Student: The target is a PaaI family thioesterase from Microbacteriaceae: MTGTRLRPMRQDHDLEVLLRTPIHEHMGLREAEPGNPDAGLMLVCERPIANNSLMLHGGMIATSIDCAAAYAMFPTLSDDEVIMTSSLSISYMRPVPIGSEVRIRAEIVRRGRNTAFLTVTVRVGEKLIATAQIVKSIVHLDED

The starting antibody Fv is: VH: QVQLQESGPGLVAPSQSLSITCTVSGFSLTDFRVNWVRQPPGKGLEWLGMIKTSGKALYNSALKSRLSISKDNSKSQVFLKMNSLHTDDTARYYCARDRSNVMLYWGQGTTVTVSS VL: DIVLTQSPASLSASVGETVTITCRASGNVHNTFAWYQQKQGKSPQLLVYYADDLADGVPSRFSGSGSGTQYSLKINSLQPDDFGSYYCQHFYGLRTFGGGTKLEIK

Structure prediction before any mutation:
């Protein structure tokens, strides 16, 4: 039995840092409306993130959901808190062809001390592409 | 043990600037955020702002144009500066340690009177 | 900024009674909400955080509840030590306190 607890490293809760993550940069994620966090994130489906049917890859949708949820959490987080995804459940409803502008909006249902619950919607225009439920665990770096 | 102590000028004339120092012990400013809160005599609490571990500050939007919060990690000190004082700025000024978004430890506060 | 409307502004009650203080936020704060007690001449002390979690050492006769824009602090079986002022506070992005409730025990 080890005597050392595993602790996550401090996260920087900043949108620029989040979007500079290589996978997020590769996907072209950006603010849907600059300066308006309530509008969430967006991307355009391009070939590098499309599947072999030339539709936005389901894994890229999942990654965009996780990213949007992290962004939505930022106003609730202190410097000593680290969020990690505990569960993600996605219902995929419509395919997304190359060229489509995709909007991803997360909403906090509840933030407790150690756990946050969010819902996420993914849209192209008015069409609902996917919905998700996501649970974030919150680790406190200043606690044993 | 965690302690915070405010030190300020006591009496200041209108239109001048206010400077208050919060000296902390029992913790490092690299690990914890510190808030500033004031309370006018007989009135409620008003959050003024905070200094994050990074040294960036957040401010009450209504007061932002007049406030500056900074710190010196090596001296264990947090500084509040407020410009263009009014008599309405008369209050008891507190610093409080923030951890996971809650203010668990408060200083005793220092009274500042703005009067001619 | 989110504004908190706290009511009542003052309240008188007898030892042994149950009282409820309410706070309404102008926008959703997602349970990032706290209650503080301030006794005459003292600094504020945390009672409740994340809407319904009691701070360490706070008697169980205190309880918090609420979600979204509506939050409450309940004090069961009031004790003489409970009189003082109570403040709600949100911590979603920035911080705002409610106007306070002065609790006087008769």
């Amino acid at each position: 039995m080890t005597g050392t607890r595993l602790r996550p490293m401090r996260q920087d809760h900043d949108l620029e840092v989040l979007l500079r993550t290589p996978i997020h940069e590769h996907m072209g994620l950006r603010e849907a409306e600059p300066g308006n966090p309530d509008a969430g994130l967006m991307l355009v489906c391009e070939r590098p993130i499309a599947n072999n049917s030339l539709m936005l890859h389901g894994g890229m949708i999942a990654t965009s959901i996780d990213c949007a949820a992290a962004y939505a959490m930022f106003p609730t987080l202190s410097d000593d808190e680290v969020i990690m995804t505990s569960s993600l459940s996605i219902s995929y409803m419509r395919p997304v062809p190359i060229g489509s502008e995709v909007r991803i909006r997360a909403e906090i249902v509840r933030r407790g001390r150690n756990t946050a619950f969010l819902t996420v919607t993914v849209r192209v225009g008015e069409k609902l592409i996917a919905t998700a439920q996501i649970v974030k665990s919150i680790v406190h770096l200043d606690e044993d | 043990q965690v302690q915070l102590q405010e030190s300020g000028p006591g009496l200041v004339a209108p239109s001048q600037s206010l400077s208050i120092t919060c000296t902390v012990s029992g913790f490092s400013l690299t690990d914890f955020r510190v808030n500033w809160v004031r309370q006018p005599p007989g009135k409620g609490l008003e959050w003024l702002g905070m200094i994050k571990t990074s040294g960036k500050a957040l401010y009450n939007s209504a007061l932002k144009s007049r406030l500056s919060i900074s710190k010196d990690n090596s001296k264990s000190q947090v500084f509040l500066k407020m410009n263009s004082l009014h008599t309405d700025d008369t209050a008891r000024y507190y610093c409080a340690r923030d951890r996971s978004n809650v203010m668990l430890y408060w200083g005793q506060g220092t009274t500042v009177t703005v009067s001619s | 900024d989110i504004v908190l409307t706290q009511s009542p502004a003052s309240l008188s009650a007898s030892v042994g009674e149950t009282v409820t203080i309410t706070c309404r936020a102008s926008g959703n704060v997602h349970n990032t909400f706290a209650w503080y007690q301030q006794k005459q001449g003292k600094s504020p002390q945390l009672l409740v955080y994340y809407a319904d979690d009691l701070a360490d050492g706070v008697p169980s006769r205190f309880s918090g509840s609420g979600s979204g824009t509506q939050y409450s602090l309940k004090i069961n079986s009031l004790q003489p030590d409970d009189f003082g002022s109570y403040y709600c506070q949100h911590f979603y992005g920035l911080r705002t306190f409610g106007g306070g409730t002065k609790l006087e025990i008769k």

Tutor: All structures and binding outcomes here come from computation rather than measurement.

Student: With each chain numbered sequentially, H: and L: marking the heavy and light chains, and target residues unprefixed, the first trial is H:T53Q. The threonine lies against D79, hydrogen-bonding through backbone and side chain. How does this look for binding?

Tutor: Poor; predicted binding deteriorates. Glutamine only grazes R10, D79 and D80, and is probably too long to reproduce those bonds.

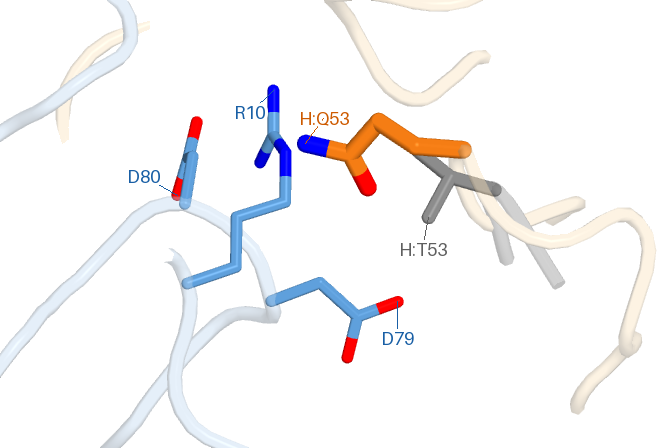
H:T53Q near R10, D79 and D80, with the old side chain gray, the new one orange and target residues blue. Dashes in these pictures mark polar contacts in a single prediction; a bond that most other predictions lack is treated as absent in the text.

Student: H:S100 brushes E81 and H140. Would H:S100G bind more weakly or more strongly than the template, our best design so far?

Tutor: Probably neither; they are predicted to be roughly equal, so the template stays. Glycine skims S78 and E81, suggesting that the serine side chain contributes little here.

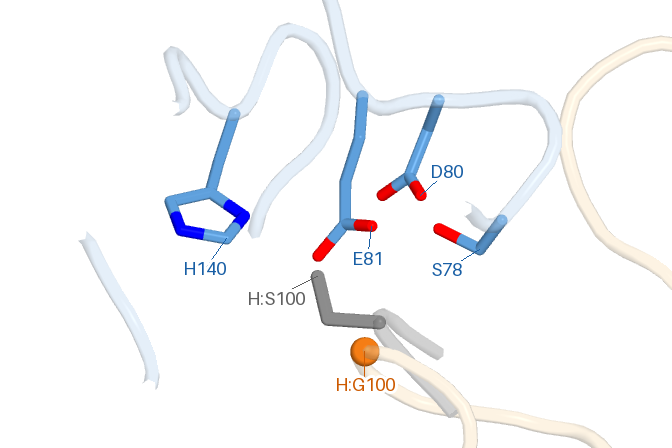
H:S100G with S78, D80, E81 and H140.

Student: L:H30 rests on I108, hydrogen-bonds to its backbone, and pairs backbone to backbone with R111. True or false: L:H30Y would outperform the template.

Tutor: True, it is predicted to bind better and becomes the template. Tyrosine loses the I108 hydrogen bond but keeps the other contacts, and its larger ring may suit that nonpolar side chain. Elsewhere, H:S54 gains a bond to D12, and H:S100 one to D80.

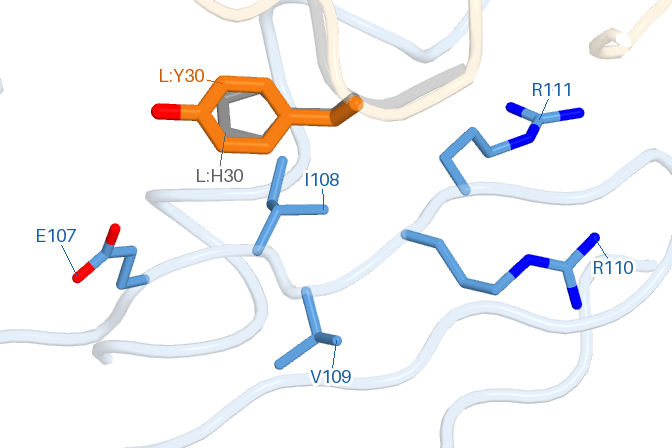
L:H30Y beside target residues E107 through R111.

Student: How does replacing both that tyrosine and the serine bonded to D12 look, with L:Y30W and H:S54A?

Tutor: Very poor; modelled binding deteriorates sharply. Tryptophan still meets I108 but loses the R111 backbone bond, and alanine lets go of D12. Either loss could be responsible.

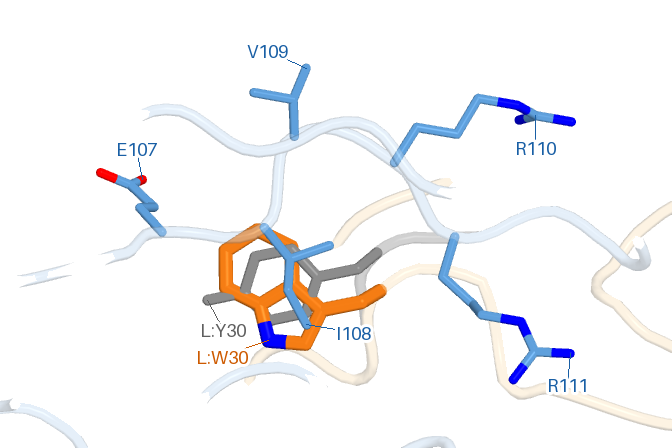
L:Y30W beside target residues E107 through R111.

Student: H:R99 forms a salt bridge with D142 and bonds to the L141 backbone, while L:D52 has no stable contact. Would H:R99E with L:D52S be weaker or stronger?

Tutor: Weaker, by the prediction. Neither new residue engages the target. Reversing a charge beside acidic D142 is the likelier cause, though the pair is not separated.

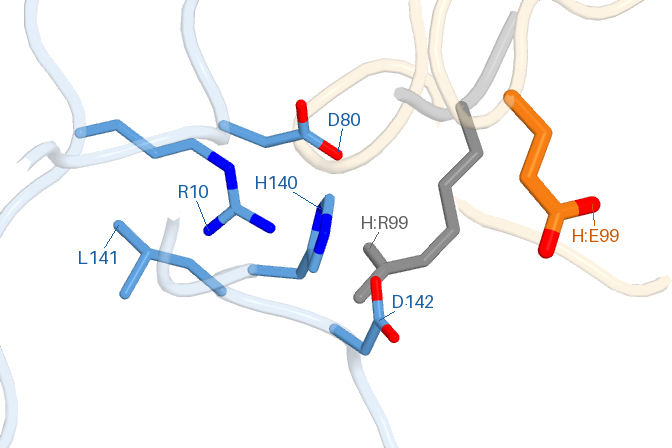
H:R99E with D80, L141 and D142.

Student: L:N31 sits against R110. True or false: L:N31E would beat the template.

Tutor: False, it is expected to underperform. Glutamate keeps that contact and adds a salt bridge to R110, so the contacts don't explain the decline.

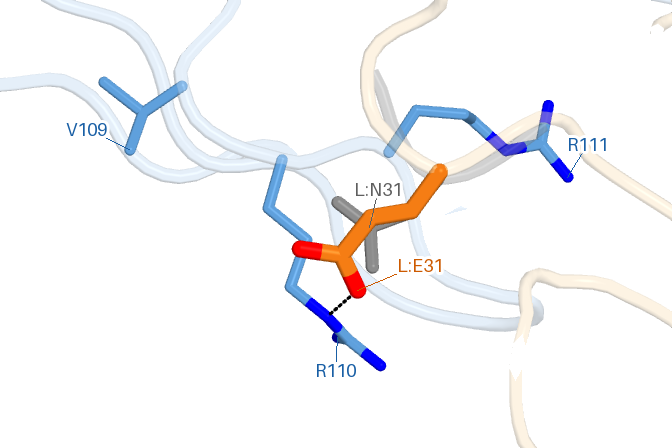
L:N31E with V109, R110 and R111.

Student: H:R33 lies along S78 and D79. What is the outlook for H:R33F?

Tutor: Poor; predicted binding falls steeply. Phenylalanine touches the same residues, but the bonds from H:S54 to D12 and H:S100 to D80 disappear, although other contacts form. This acidic loop may prefer a positive neighbor to a nonpolar ring.

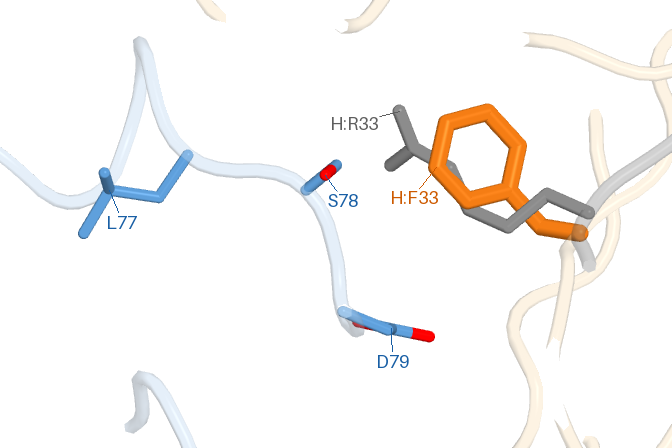
H:R33F with L77, S78 and D79.

Student: The next trial combines H:M103I and L:G93R. The methionine has no lasting target contact, and the glycine shares a backbone hydrogen bond with P75. Weaker or stronger?

Tutor: Stronger, the model suggests, and both enter the template. Arginine keeps the bond and also leans on P75, while isoleucine stays off the target. The added packing may help, but neither replacement can be credited alone.

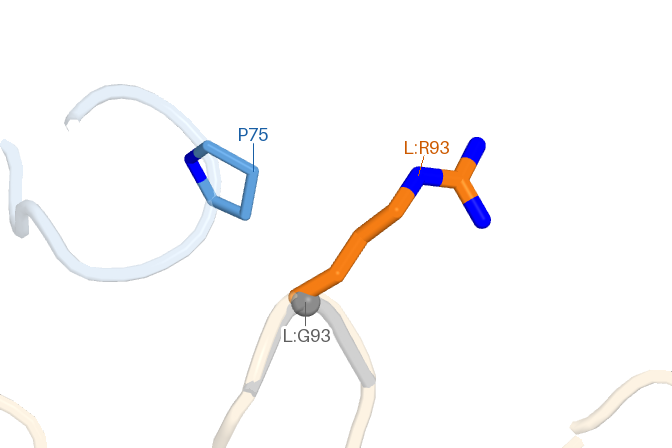
L:G93R beside P75.

Student: H:V102 also lacks a stable target contact. True or false: H:V102I would outperform the template.

Tutor: True in the prediction, so it is carried forward. Isoleucine makes no steady contact either, leaving the gain without a direct explanation. It might adjust how the CDR-H3 loop sits.

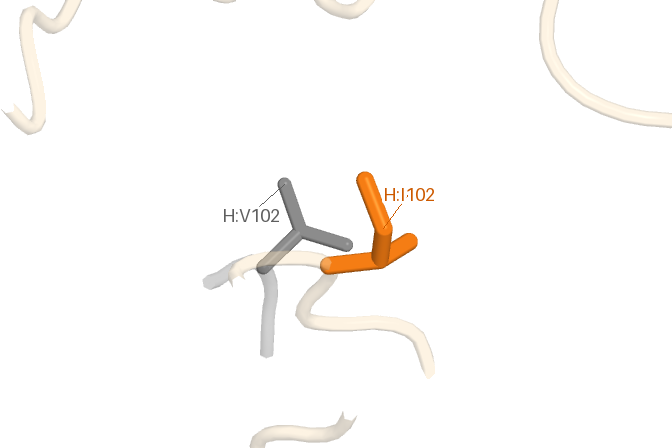
H:V102I, with no target residue near enough to draw.

Student: H:S100 now hydrogen-bonds to D80 and H140 and touches E81. L:Y50 bonds to R111 and covers R111 through R113. How does H:S100A with L:Y50G look?

Tutor: Very poor; predicted binding is far worse, and no reliable bound arrangement emerges. Losing the serine hydroxyl, the tyrosine ring or both could be the cause. The earlier H:S100G tie predates these serine bonds, so it cannot settle which.

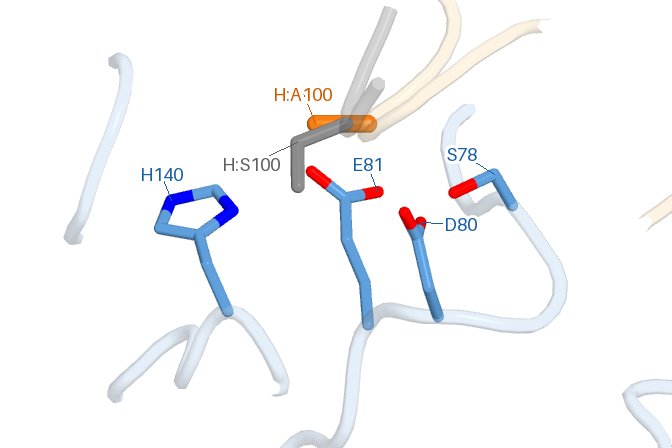
H:S100A with S78, D80, E81 and H140.

Student: The framework residue L:Y49 rests against R113 and hydrogen-bonds to it. Would L:Y49R weaken or strengthen binding?

Tutor: Probably neither; the predictions are about level, and the template stands. Both contacts give way to two positive charges close together, which suggests a tolerant position.

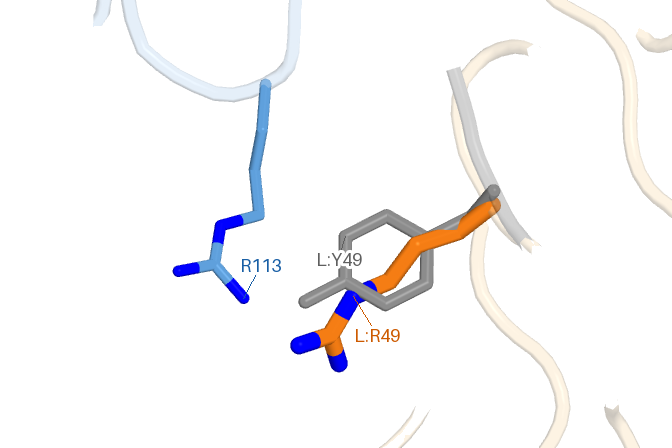
L:Y49R beside R113.

Student: H:F32 touches E143, while H:R99 bridges to D80 and D142 and bonds to the L141 backbone. True or false: H:F32W with H:R99Y would beat the template.

Tutor: False, it is predicted to fall far short. Tryptophan spreads over D80, D142 and E143, but tyrosine hardly reaches the target. The lost salt bridges are a plausible cause, consistent with the H:R99E trial, though neither trial isolates that position.

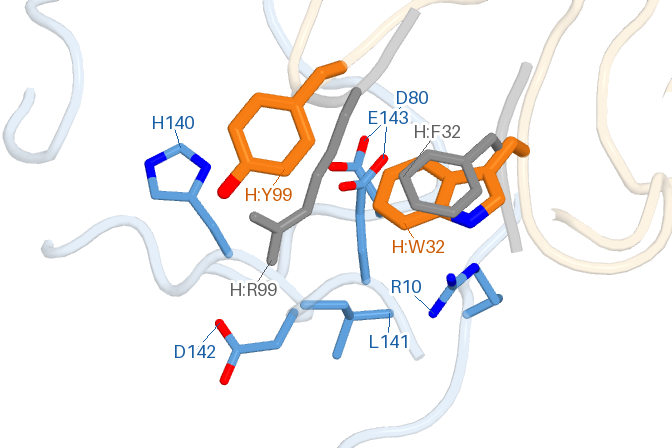
H:R99Y and H:F32W with D80, L141, D142 and E143.

Student: H:N101 hydrogen-bonds to the T76 backbone. How does H:N101Y look?

Tutor: Poor; computed binding deteriorates greatly, and the antibody cannot be placed with confidence. A bulky ring probably doesn't fit where the small amide does.

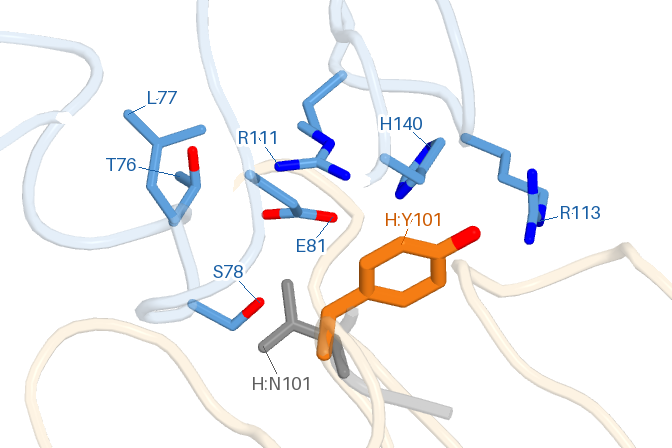
H:N101Y with T76, S78, E81 and R111.

Student: L:F91 only brushes P75. Would L:F91R bind more weakly or more strongly?

Tutor: Far more weakly, according to the model. Arginine brushes P75 too, so the local contacts offer no explanation. The phenylalanine may support the antibody's own structure.

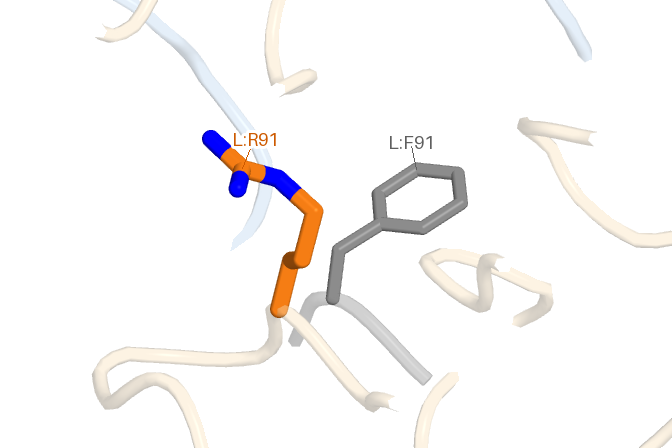
L:F91R, with no target residue close enough to show.

Student: L:Y92 sits on P75 and T76, in a target helix. True or false: L:Y92W would outperform the template.

Tutor: False, its predicted binding is much worse. Tryptophan keeps both contacts and reaches I108, but H:R99 loses its D142 salt bridge. The larger ring may shift how the antibody sits.

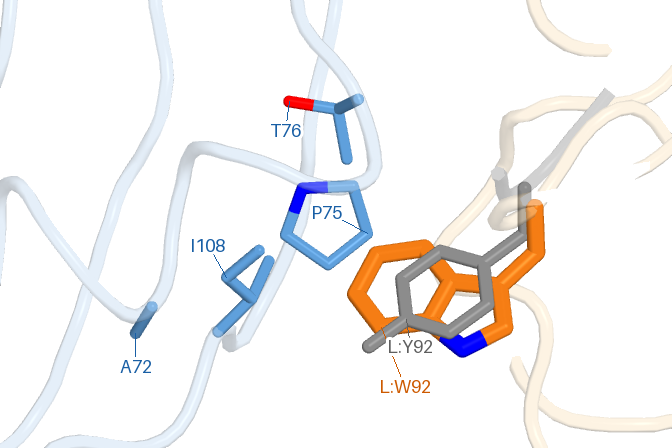
L:Y92W with P75, T76 and I108.

Student: H:T53 bonds to D79 and touches R10, and L:Y50 still covers R111 through R113. How does H:T53N with L:Y50Q look?

Tutor: Poor, with a large predicted loss. Asparagine keeps the backbone bond to D79 but not the side-chain one. Glutamine bonds to the R111 backbone but packs against G112 alone. Both may contribute.

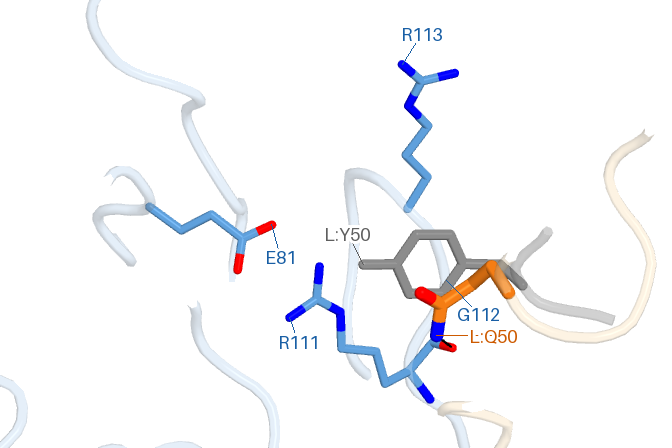
L:Y50Q with R111, G112 and R113.

Student: L:Y49F removes the hydroxyl that bonds to R113. Weaker or stronger?

Tutor: Roughly equal in the prediction, so tyrosine stays. The ring still lies against R113, and the hydrogen bond seems dispensable, as with L:Y49R.

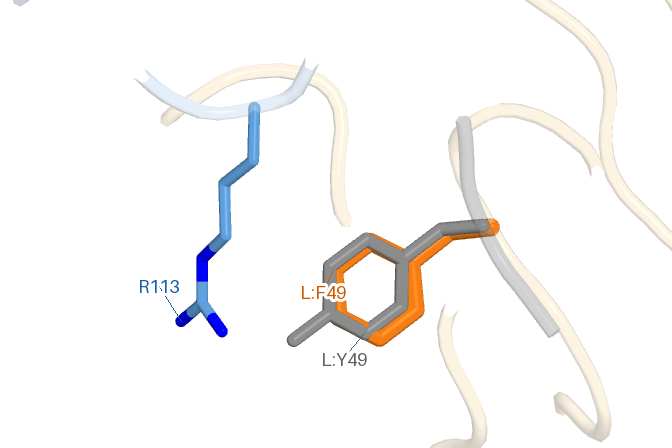
L:Y49F beside R113.

Student: Which design is best overall?

Tutor: The one carrying L:H30Y, H:M103I, L:G93R and H:V102I, predicted with a confident interface to bind far better than the start: VH: QVQLQESGPGLVAPSQSLSITCTVSGFSLTDFRVNWVRQPPGKGLEWLGMIKTSGKALYNSALKSRLSISKDNSKSQVFLKMNSLHTDDTARYYCARDRSNIILYWGQGTTVTVSS VL: DIVLTQSPASLSASVGETVTITCRASGNVYNTFAWYQQKQGKSPQLLVYYADDLADGVPSRFSGSGSGTQYSLKINSLQPDDFGSYYCQHFYRLRTFGGGTKLEIK

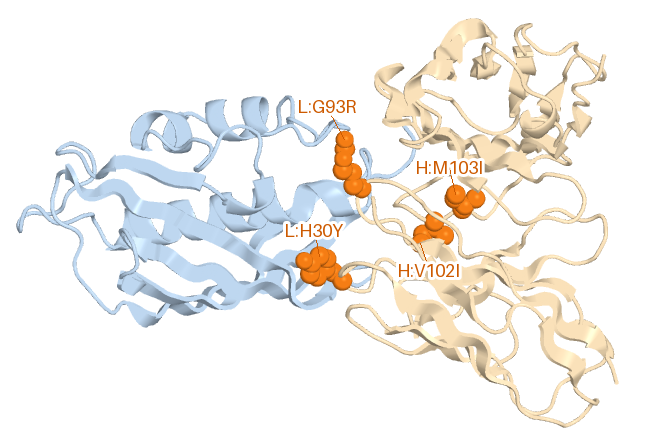
The final complex, with the target pale blue, the binder pale orange and side chains that differ from the start as orange spheres.

Student: What does this target want from a binder?

Tutor: Around the acidic loops holding D79, D80 and D142, the predictions favor arginines at H:33 and, on evidence from paired replacements, H:99. They also favor compact hydrogen-bonding side chains: H:T53 for D79, H:N101 for the T76 backbone, and possibly H:S100 for D80 and H140.

On the light chain, they favor tyrosines at L:30 against I108, L:92 against P75 and T76, and probably L:50 across R111 through R113. Backbone bonds from L:30 to R111 and L:93 to P75 persist through every improvement. Isoleucine is preferred at H:102, as is L:R93 together with H:I103, while L:49 tolerates both alternatives tried.

The predictions argue against removing those heavy-chain arginines, enlarging H:53 or H:101, and placing arginine at L:91. They also caution against trusting an added contact by itself, since both the L:N31E salt bridge and the wider reach of L:Y92W come with weaker predicted binding.